Substitutions in a minibinder against a BPSL0067 family protein

The target is a BPSL0067 family protein from Dolichospermum sp. UHCC 0260.

Target sequence: MATSSYLTQLSNETLIGKYSRNVDNAYGYECWDLVADATAISGSSPYWNAGTWKRGVSVIGNGNVAVGTAIATFAGTNNSYYGTYNHTGIFAGYRLNSAGAIDGFWMWEQNAPLGSAIRKGFYSISGSGVSDADNYYLVSV

Starting binder sequence: VEILEFTETEYLGKVRLEAVVRDYALVFAPRKKKDGTVEWQVNLDRRFLEGKPPVYEHLGSSPAFPDEAVARAEYERVLAEL

The predicted pose of the binder on its target:
């Protein structure tokens, strides 16, 4: 869960167009760095090492994910976050169609494409790969 | 090649370039190793315009180059072929 202060800055767009901390000081401001930075309390976070992330419940299938929750794809071997290309961000709310069914969600994200700054992206159940809302799960740590 | 959008920004204290051609985004960007040395990559994504802003799917990256000019030349070579 993102801290209330960080979530406020995301929600009021103060961080849009900026970068999180580079929490491992390597390679650049990666998508998981945003998650680690947003959830940090006193310089640490349970999300600090993306290599330990496990796939939790489905974002679309749950329907009640709280804004500020860490979410990701887990397309690697045995539903791992590493081992192939994955993406991650901070959940920002569901979209409902006219029938009241969830058909997508928003999340705050960075590094999609490579080196791009924090933004609020929309993910549809009609997408594919990391663009498919159905492929997102809560990050269990 | 017809570039629909082009962005030049500073990233990790160096130049980052992004060009959008059709449904592709081509990026030239630095990355910084843990020992502080800088290298450069060329990255290609497919853009999806279902929502706003667009979302991206990674298609591939070049090897990391230790020389900015070599990486810049690879970026320009790939851009010309899109």
């Amino acid at each position: 869960m993102a801290t209330s202060s960080y979530l406020t800055q995301l929600s009021n767009e103060t961080l849009i167009g900026k970068y999180s901390r580079n929490v491992d000081n390597a390679y650049g401001y990666e998508c998981w760095d945003l998650v680690a930075d947003a959830t940090a309390i006193s310089g640490s976070s349970p999300y600090w090492n993306a290599g330990t992330w496990k796939r939790g419940v489905s974002v679309i299938g749950n329907g009640n994910v709280a804004v500020g929750t860490a979410i990701a794809t887990f397309a690697g071997t045995n539903n791992s976050y590493y081992g192939t290309y994955n993406h991650t961000g901070i959940f920002a709310g569901y979209r409902l169609n006219s029938a009241g069914a969830i058909d997508g969600f928003w999340m705050w994200e960075q590094n999609a494409p490579l080196g791009s700054a924090i933004r609020k992206g929309f993910y549809s159940i009609s997408g594919s790969g990391v663009s498919d809302a159905d492929n997102y799960y809560l990050v269990s740590v | 090649v017809e570039i629909l959008e082009f962005t030049e920004t500073e990233y990790l204290g160096k130049v980052r370039l992004e060009a959008v051609v059709r449904d592709y985004a081509l990026v030239f960007a630095p990355r910084k190793k843990k020992d502080g040395t800088v290298e450069w990559q060329v990255n290609l994504d497919r853009r999806f315009l279902e929502g706003k802003p667009p979302v991206y799917e990674h298609l591939g990256s070049s090897p990391a180059f230790p020389d900015e000019a070599v990486a810049r030349a690879e970026y320009e070579r790939v851009l010309a072929e899109l």

All structures and binding effects here are computed predictions, so experiments could tell a different story.

What happens when Asn43, in the binder's fourth strand, changes to Lys?

Result: The modelled interface deteriorates. Asn43 rests against target Leu114, and a long, positively charged side chain may suit that spot poorly. The candidate cannot be placed reliably on the target, and the starting sequence remains the working design.

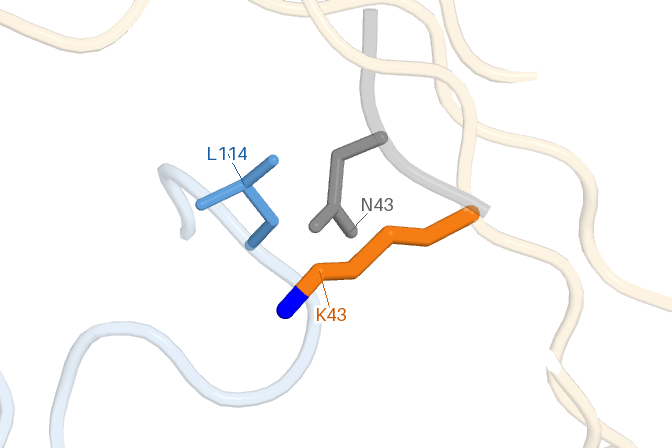
Asn43 to Lys beside target Leu114, with the old side chain gray, the new one orange and target residues blue. Throughout, dashed lines are the polar contacts of just the one model drawn; the description keeps to bonds found in a majority of the models.

How does Phe48 to Ile fare in the same strand?

Result: It is predicted to be damaging. The Phe48 ring lies against target Ser131. Ile is also hydrophobic, so size or flatness may matter here, although its own contacts are uncertain.

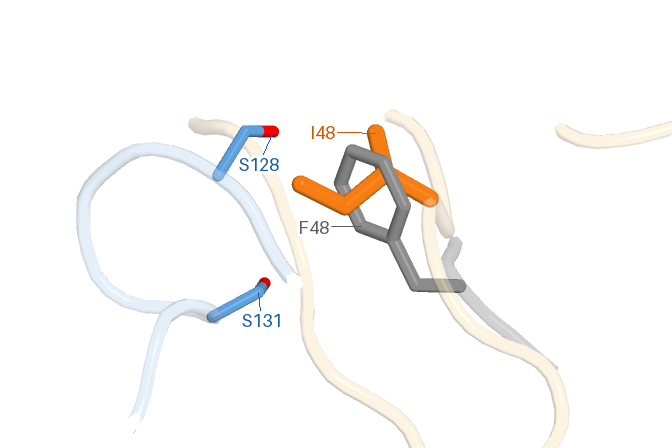
Phe48 to Ile, overlaid on the earlier pose, with target Ser128 and Ser131.

What about Tyr11 to Phe, Arg16 to Leu, Pro30 to Ala and Phe48 to Lys, spread across four strands?

Result: The modelled interface deteriorates sharply, leaving no dependable binding geometry. Binder Tyr11 and Arg16 hydrogen-bond to the target backbone at Tyr29 and Leu114, respectively, which Phe and Leu side chains cannot do. That may contribute, but no single substitution can be blamed.

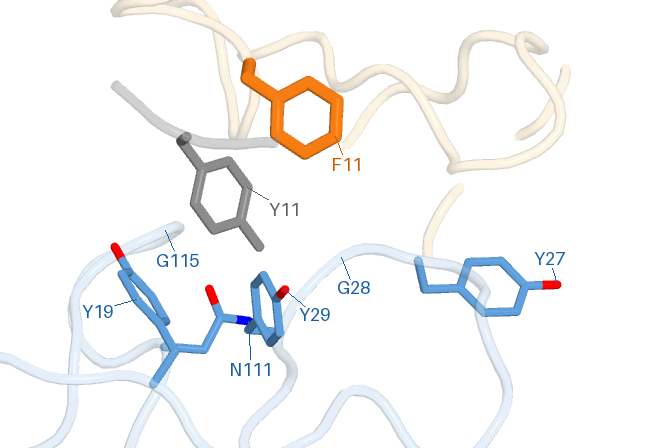
Tyr11 to Phe, with target Tyr19, Tyr29 and Gly115.

What does Arg16 to Lys do in the second strand?

Result: This substitution is predicted to be damaging. Besides bonding to target Leu114, Arg16 lies against target Gly115. The candidate's placement is uncertain, but since Lys is also positive, charge alone seems insufficient.

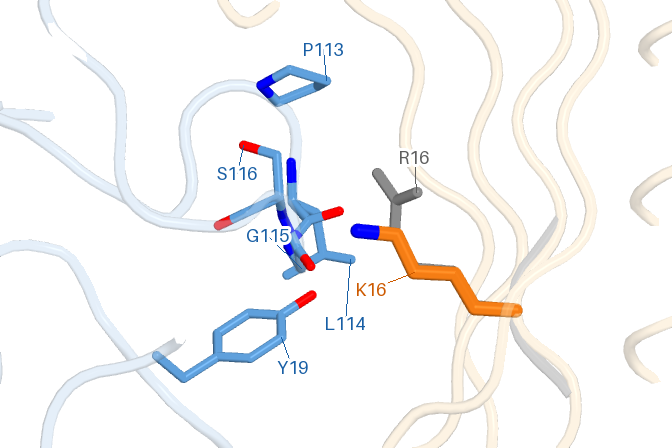
Arg16 to Lys, overlaid on the earlier pose, with target Leu114 and Gly115.

How does the fourth strand respond to Phe48 to Arg?

Result: The modelled interface deteriorates, and the new contacts cannot be established. Both Arg and Ile fall short, suggesting that an aromatic ring better suits the surface at target Ser131.

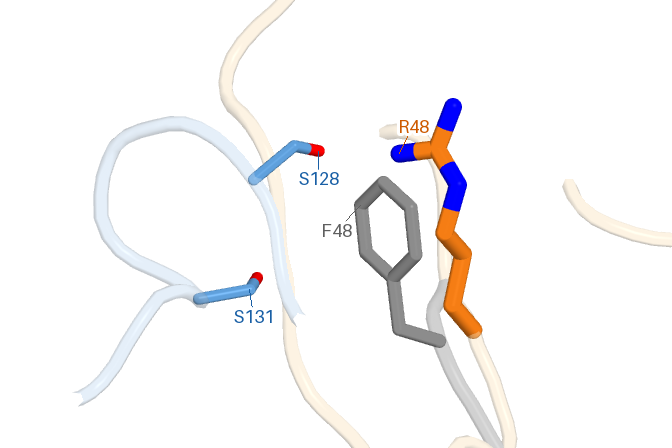
Phe48 to Arg, overlaid on the earlier pose, with target Ser128 and Ser131.

What follows from Arg16 to Phe in the second strand?

Result: It is predicted to be severely damaging, and no reliable complex emerges. Phe offers bulk but has no side-chain donor for the backbone of target Leu114, a plausible reason for the loss.

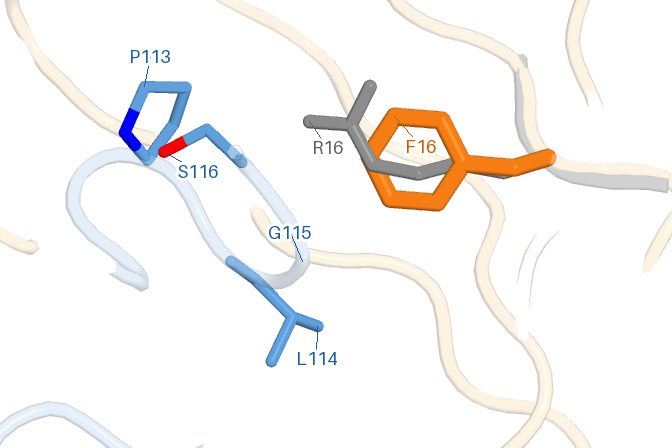
Arg16 to Phe, overlaid on the earlier pose, with target Leu114 and Gly115.

And Arg16 to Val?

Result: The modelled interface deteriorates greatly, leaving the binder's position unresolved. Short, nonpolar Val cannot reproduce the bond to target Leu114. Lys can still donate hydrogen bonds, which may explain its smaller penalty.

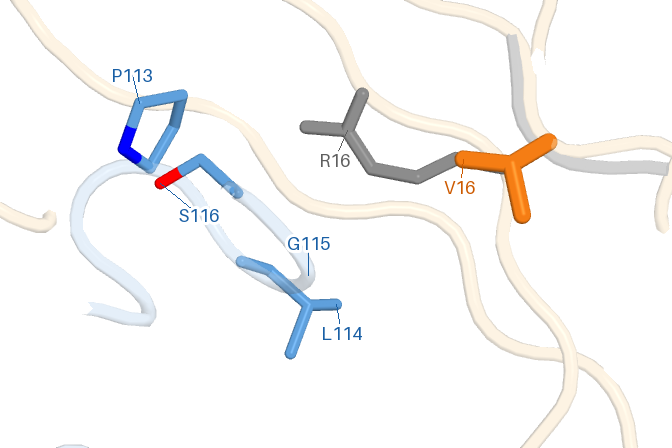
Arg16 to Val, overlaid on the earlier pose, with target Leu114 and Gly115.

What comes of combining Tyr11 to Thr, Arg16 to Tyr and Phe48 to Asn in the strands with Glu50 to Asn in a loop?

Result: Together they are predicted to be highly damaging. They replace the ring against target Tyr19 and Tyr29, the donor to target Leu114, and side chains touching target Ser131 and Ser124. Their effects cannot be separated, and the new arrangement is unclear.

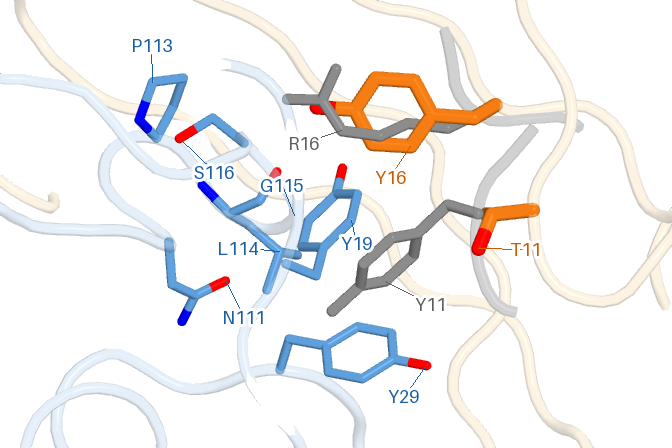
Tyr11 to Thr and Arg16 to Tyr, overlaid on the earlier pose, with target Tyr19, Tyr29 and Leu114.

How does Ala29 to Glu play out in the third strand?

Result: The modelled interface deteriorates badly. The methyl group of Ala29 sits against target Leu114. A larger, charged residue probably fits that hydrophobic contact poorly, though there is no trustworthy structure to confirm it.

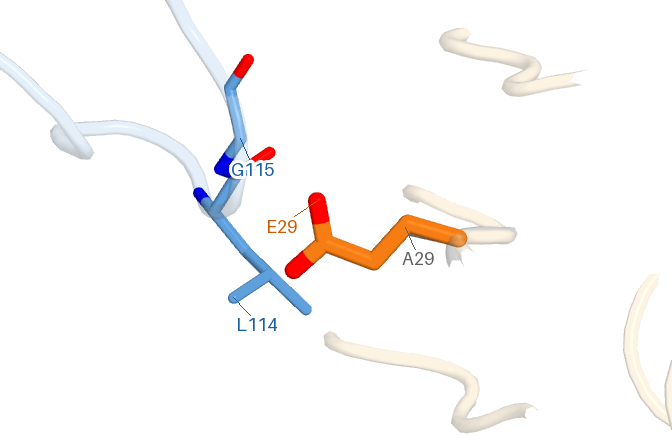
Ala29 to Glu, overlaid on the earlier pose, with target Leu114 and Gly115.

What if a candidate carries Arg16 to Leu, Val27 to Tyr, Asp45 to Thr and His58 to Trp, in the second through fifth strands?

Result: The combination is predicted to be very damaging, with no clear placement. Originally, binder Val27 and Asp45 touch target Pro113, and binder His58 meets target Tyr85. Losing Arg16 could be enough, given the single substitutions there, but the others are not tested alone.

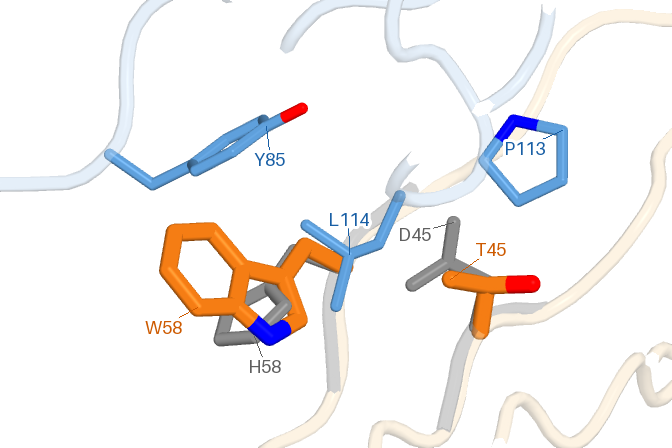
His58 to Trp and Asp45 to Thr, overlaid on the earlier pose, with target Tyr85, Pro113 and Leu114.

What is the effect of His58 to Gln in the fifth strand?

Result: The modelled interface improves, and this candidate becomes the working design. Gln lies against target Tyr85 just as His does. Its flexible, neutral amide may fit the ring more comfortably, but the contacts alone do not explain the gain.

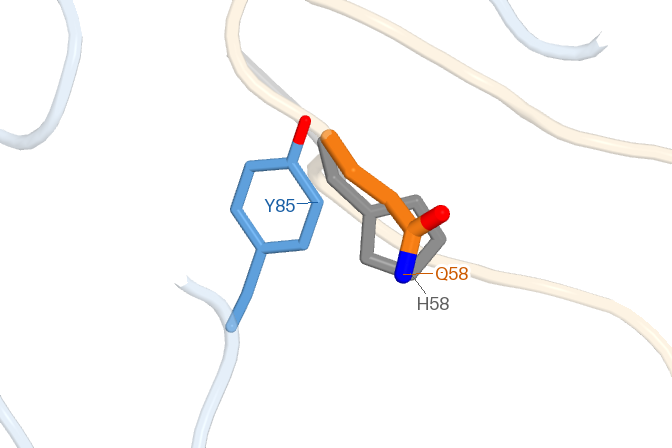
His58 to Gln beside target Tyr85.

What does Asn43 to Glu bring to the fourth strand?

Result: It is predicted to be advantageous and is carried forward. Glu keeps the contact with target Leu114 and adds a hydrogen bond to its backbone. Being longer than Asn, it may bring an acceptor within reach, something the Lys side chain lacks. This apparently outweighs the contacts lost between binder Pro53 and target Gly121, and between binder Val55 and target Ser131.

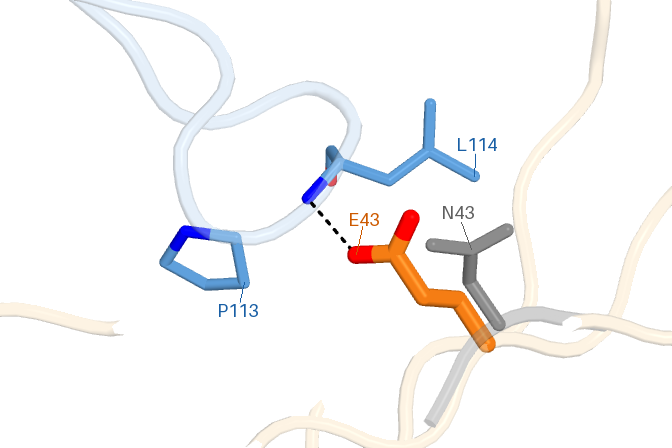
Asn43 to Glu, with target Pro113 and Leu114.

How do Glu43 to Thr, Val55 to Thr, Glu57 to Asp and Ala64 to Phe fare together?

Result: The modelled interface improves, and all four join the working design. In the binder's fifth strand, Thr55 resembles Val in shape but has a hydroxyl. It keeps contact with target Gly121 and Tyr123, adds target Phe122 and hydrogen-bonds to target Ser131. The shorter Asp57 still touches target Val130, now bonding to its backbone and meeting neighbouring Gly129. In a binder loop, Phe64 reaches target Tyr27, whereas Ala has no steady partner.

Binder Thr43 stays against target Leu114 but gives up the hydrogen bond. Meanwhile, binder Arg31 trades packing against target Tyr27 for a bond to its backbone, a salt bridge with target Glu30 and contact with target Leu114. No one substitution can take the credit.

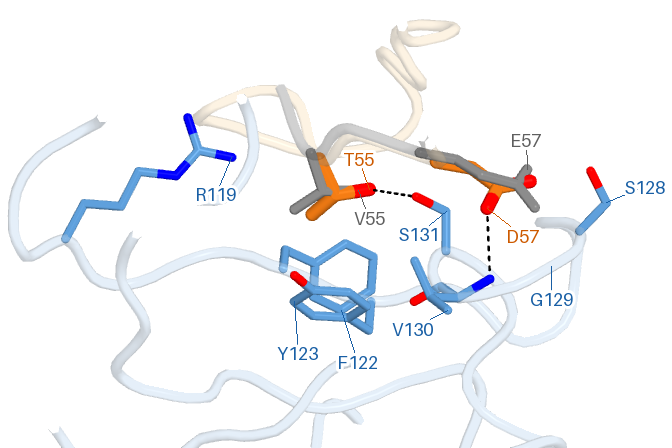
Val55 to Thr and Glu57 to Asp, with target Phe122, Tyr123, Gly129, Val130 and Ser131.

In this new setting, what does Arg16 to Lys do?

Result: It is predicted to be strongly damaging, and the binding geometry becomes uncertain. The broad, flat guanidinium group of Arg probably engages target Leu114 and Gly115 in a way a single amine cannot match.

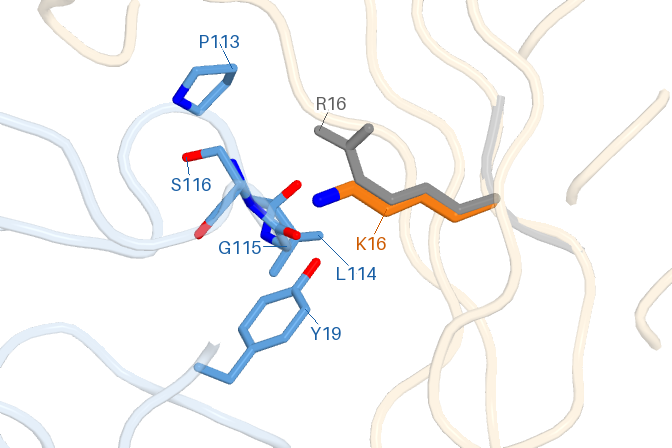
Arg16 to Lys, overlaid on the earlier pose, with target Tyr19, Leu114 and Gly115.

What about Arg31 to Tyr in the third strand?

Result: The modelled interface deteriorates steeply. Tyr touches target Tyr27, Gly28 and Leu114, but the salt bridge to target Glu30 and the backbone hydrogen bond disappear. Binder Pro53 also loses target Lys120 and Gly121, and binder Thr55 loses target Phe122. Ring packing seems a poor exchange for those polar interactions.

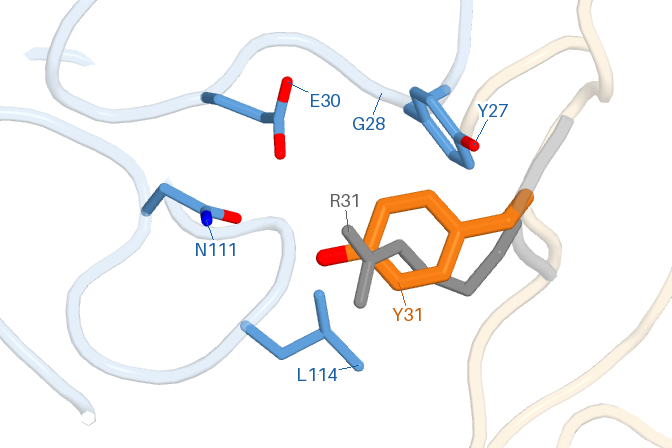
Arg31 to Tyr, with target Tyr27, Gly28, Glu30 and Leu114.

One position along, how does Lys32 to Val fare?

Result: It is predicted to be tolerated, with essentially no change, and the working design keeps Lys. Both residues bond through their own backbone to that of target Tyr27, which probably explains why the swap matters so little.

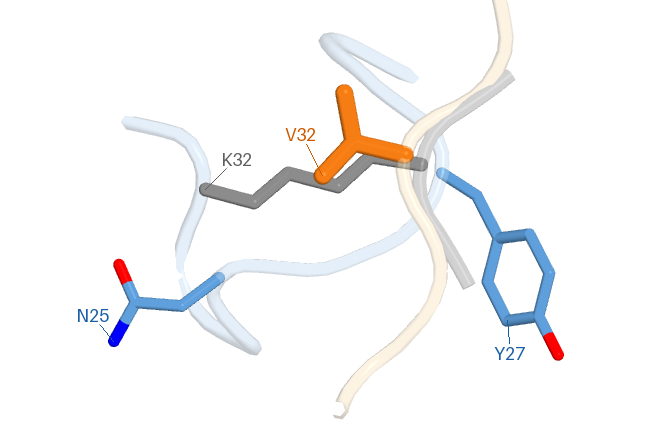
Lys32 to Val, with target Asn25 and Tyr27.

What happens with Gln58 to Thr in the fifth strand?

Result: The modelled interface deteriorates greatly, so Gln stays. Thr still touches target Tyr85, but binder Phe48 loses target Gly127 and binder Thr55 loses target Phe122. The short, branched side chain may shift how the binder sits, although these small differences do not fully explain so large a drop.

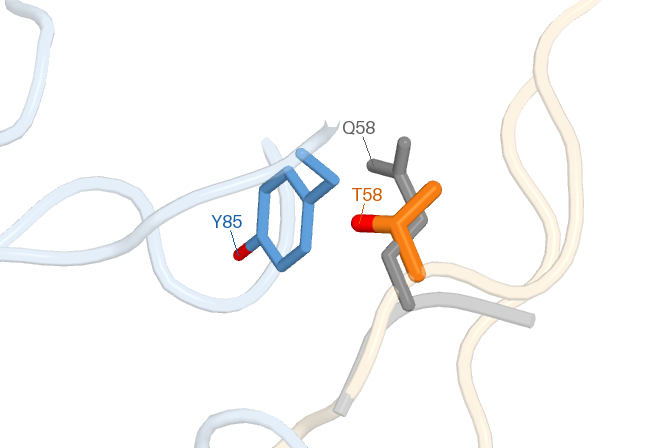
Gln58 to Thr beside target Tyr85.

The best design overall carries Asn43 to Thr, Val55 to Thr, Glu57 to Asp, His58 to Gln and Ala64 to Phe. Its interface is confidently modelled and greatly improved over the start.

Final binder sequence: VEILEFTETEYLGKVRLEAVVRDYALVFAPRKKKDGTVEWQVTLDRRFLEGKPPTYDQLGSSPFFPDEAVARAEYERVLAEL

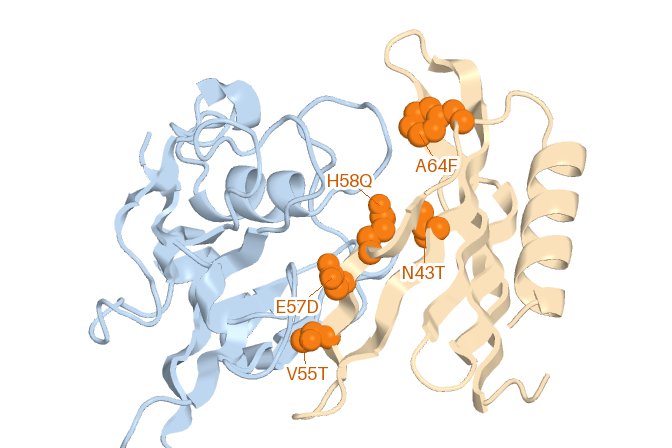
The final complex, with the target pale blue, the binder pale orange and side chains that differ from the start as orange spheres.

Against this target, the predictions favor a binder that hydrogen-bonds to exposed backbone while surrounding target Leu114. The clearest preferences are binder Arg16 for the backbone of that leucine, Arg31 for target Tyr27 and Glu30, small Ala29 against the leucine, aromatic Phe48 near target Ser131, and Gln58 against target Tyr85. At binder position 43, Glu beats Asn, while Thr is supported only as part of a group with Thr55, Asp57 and Phe64. Binder Tyr11 supplies packing and a hydrogen bond, though it is never tested alone.

The predictions disfavor replacing either arginine, even with Lys at 16. They also argue against Glu at 29, Lys at 43, Ile or Arg at 48, and Thr at 58. Position 32, which makes its contact through the backbone, accepts either Lys or Val.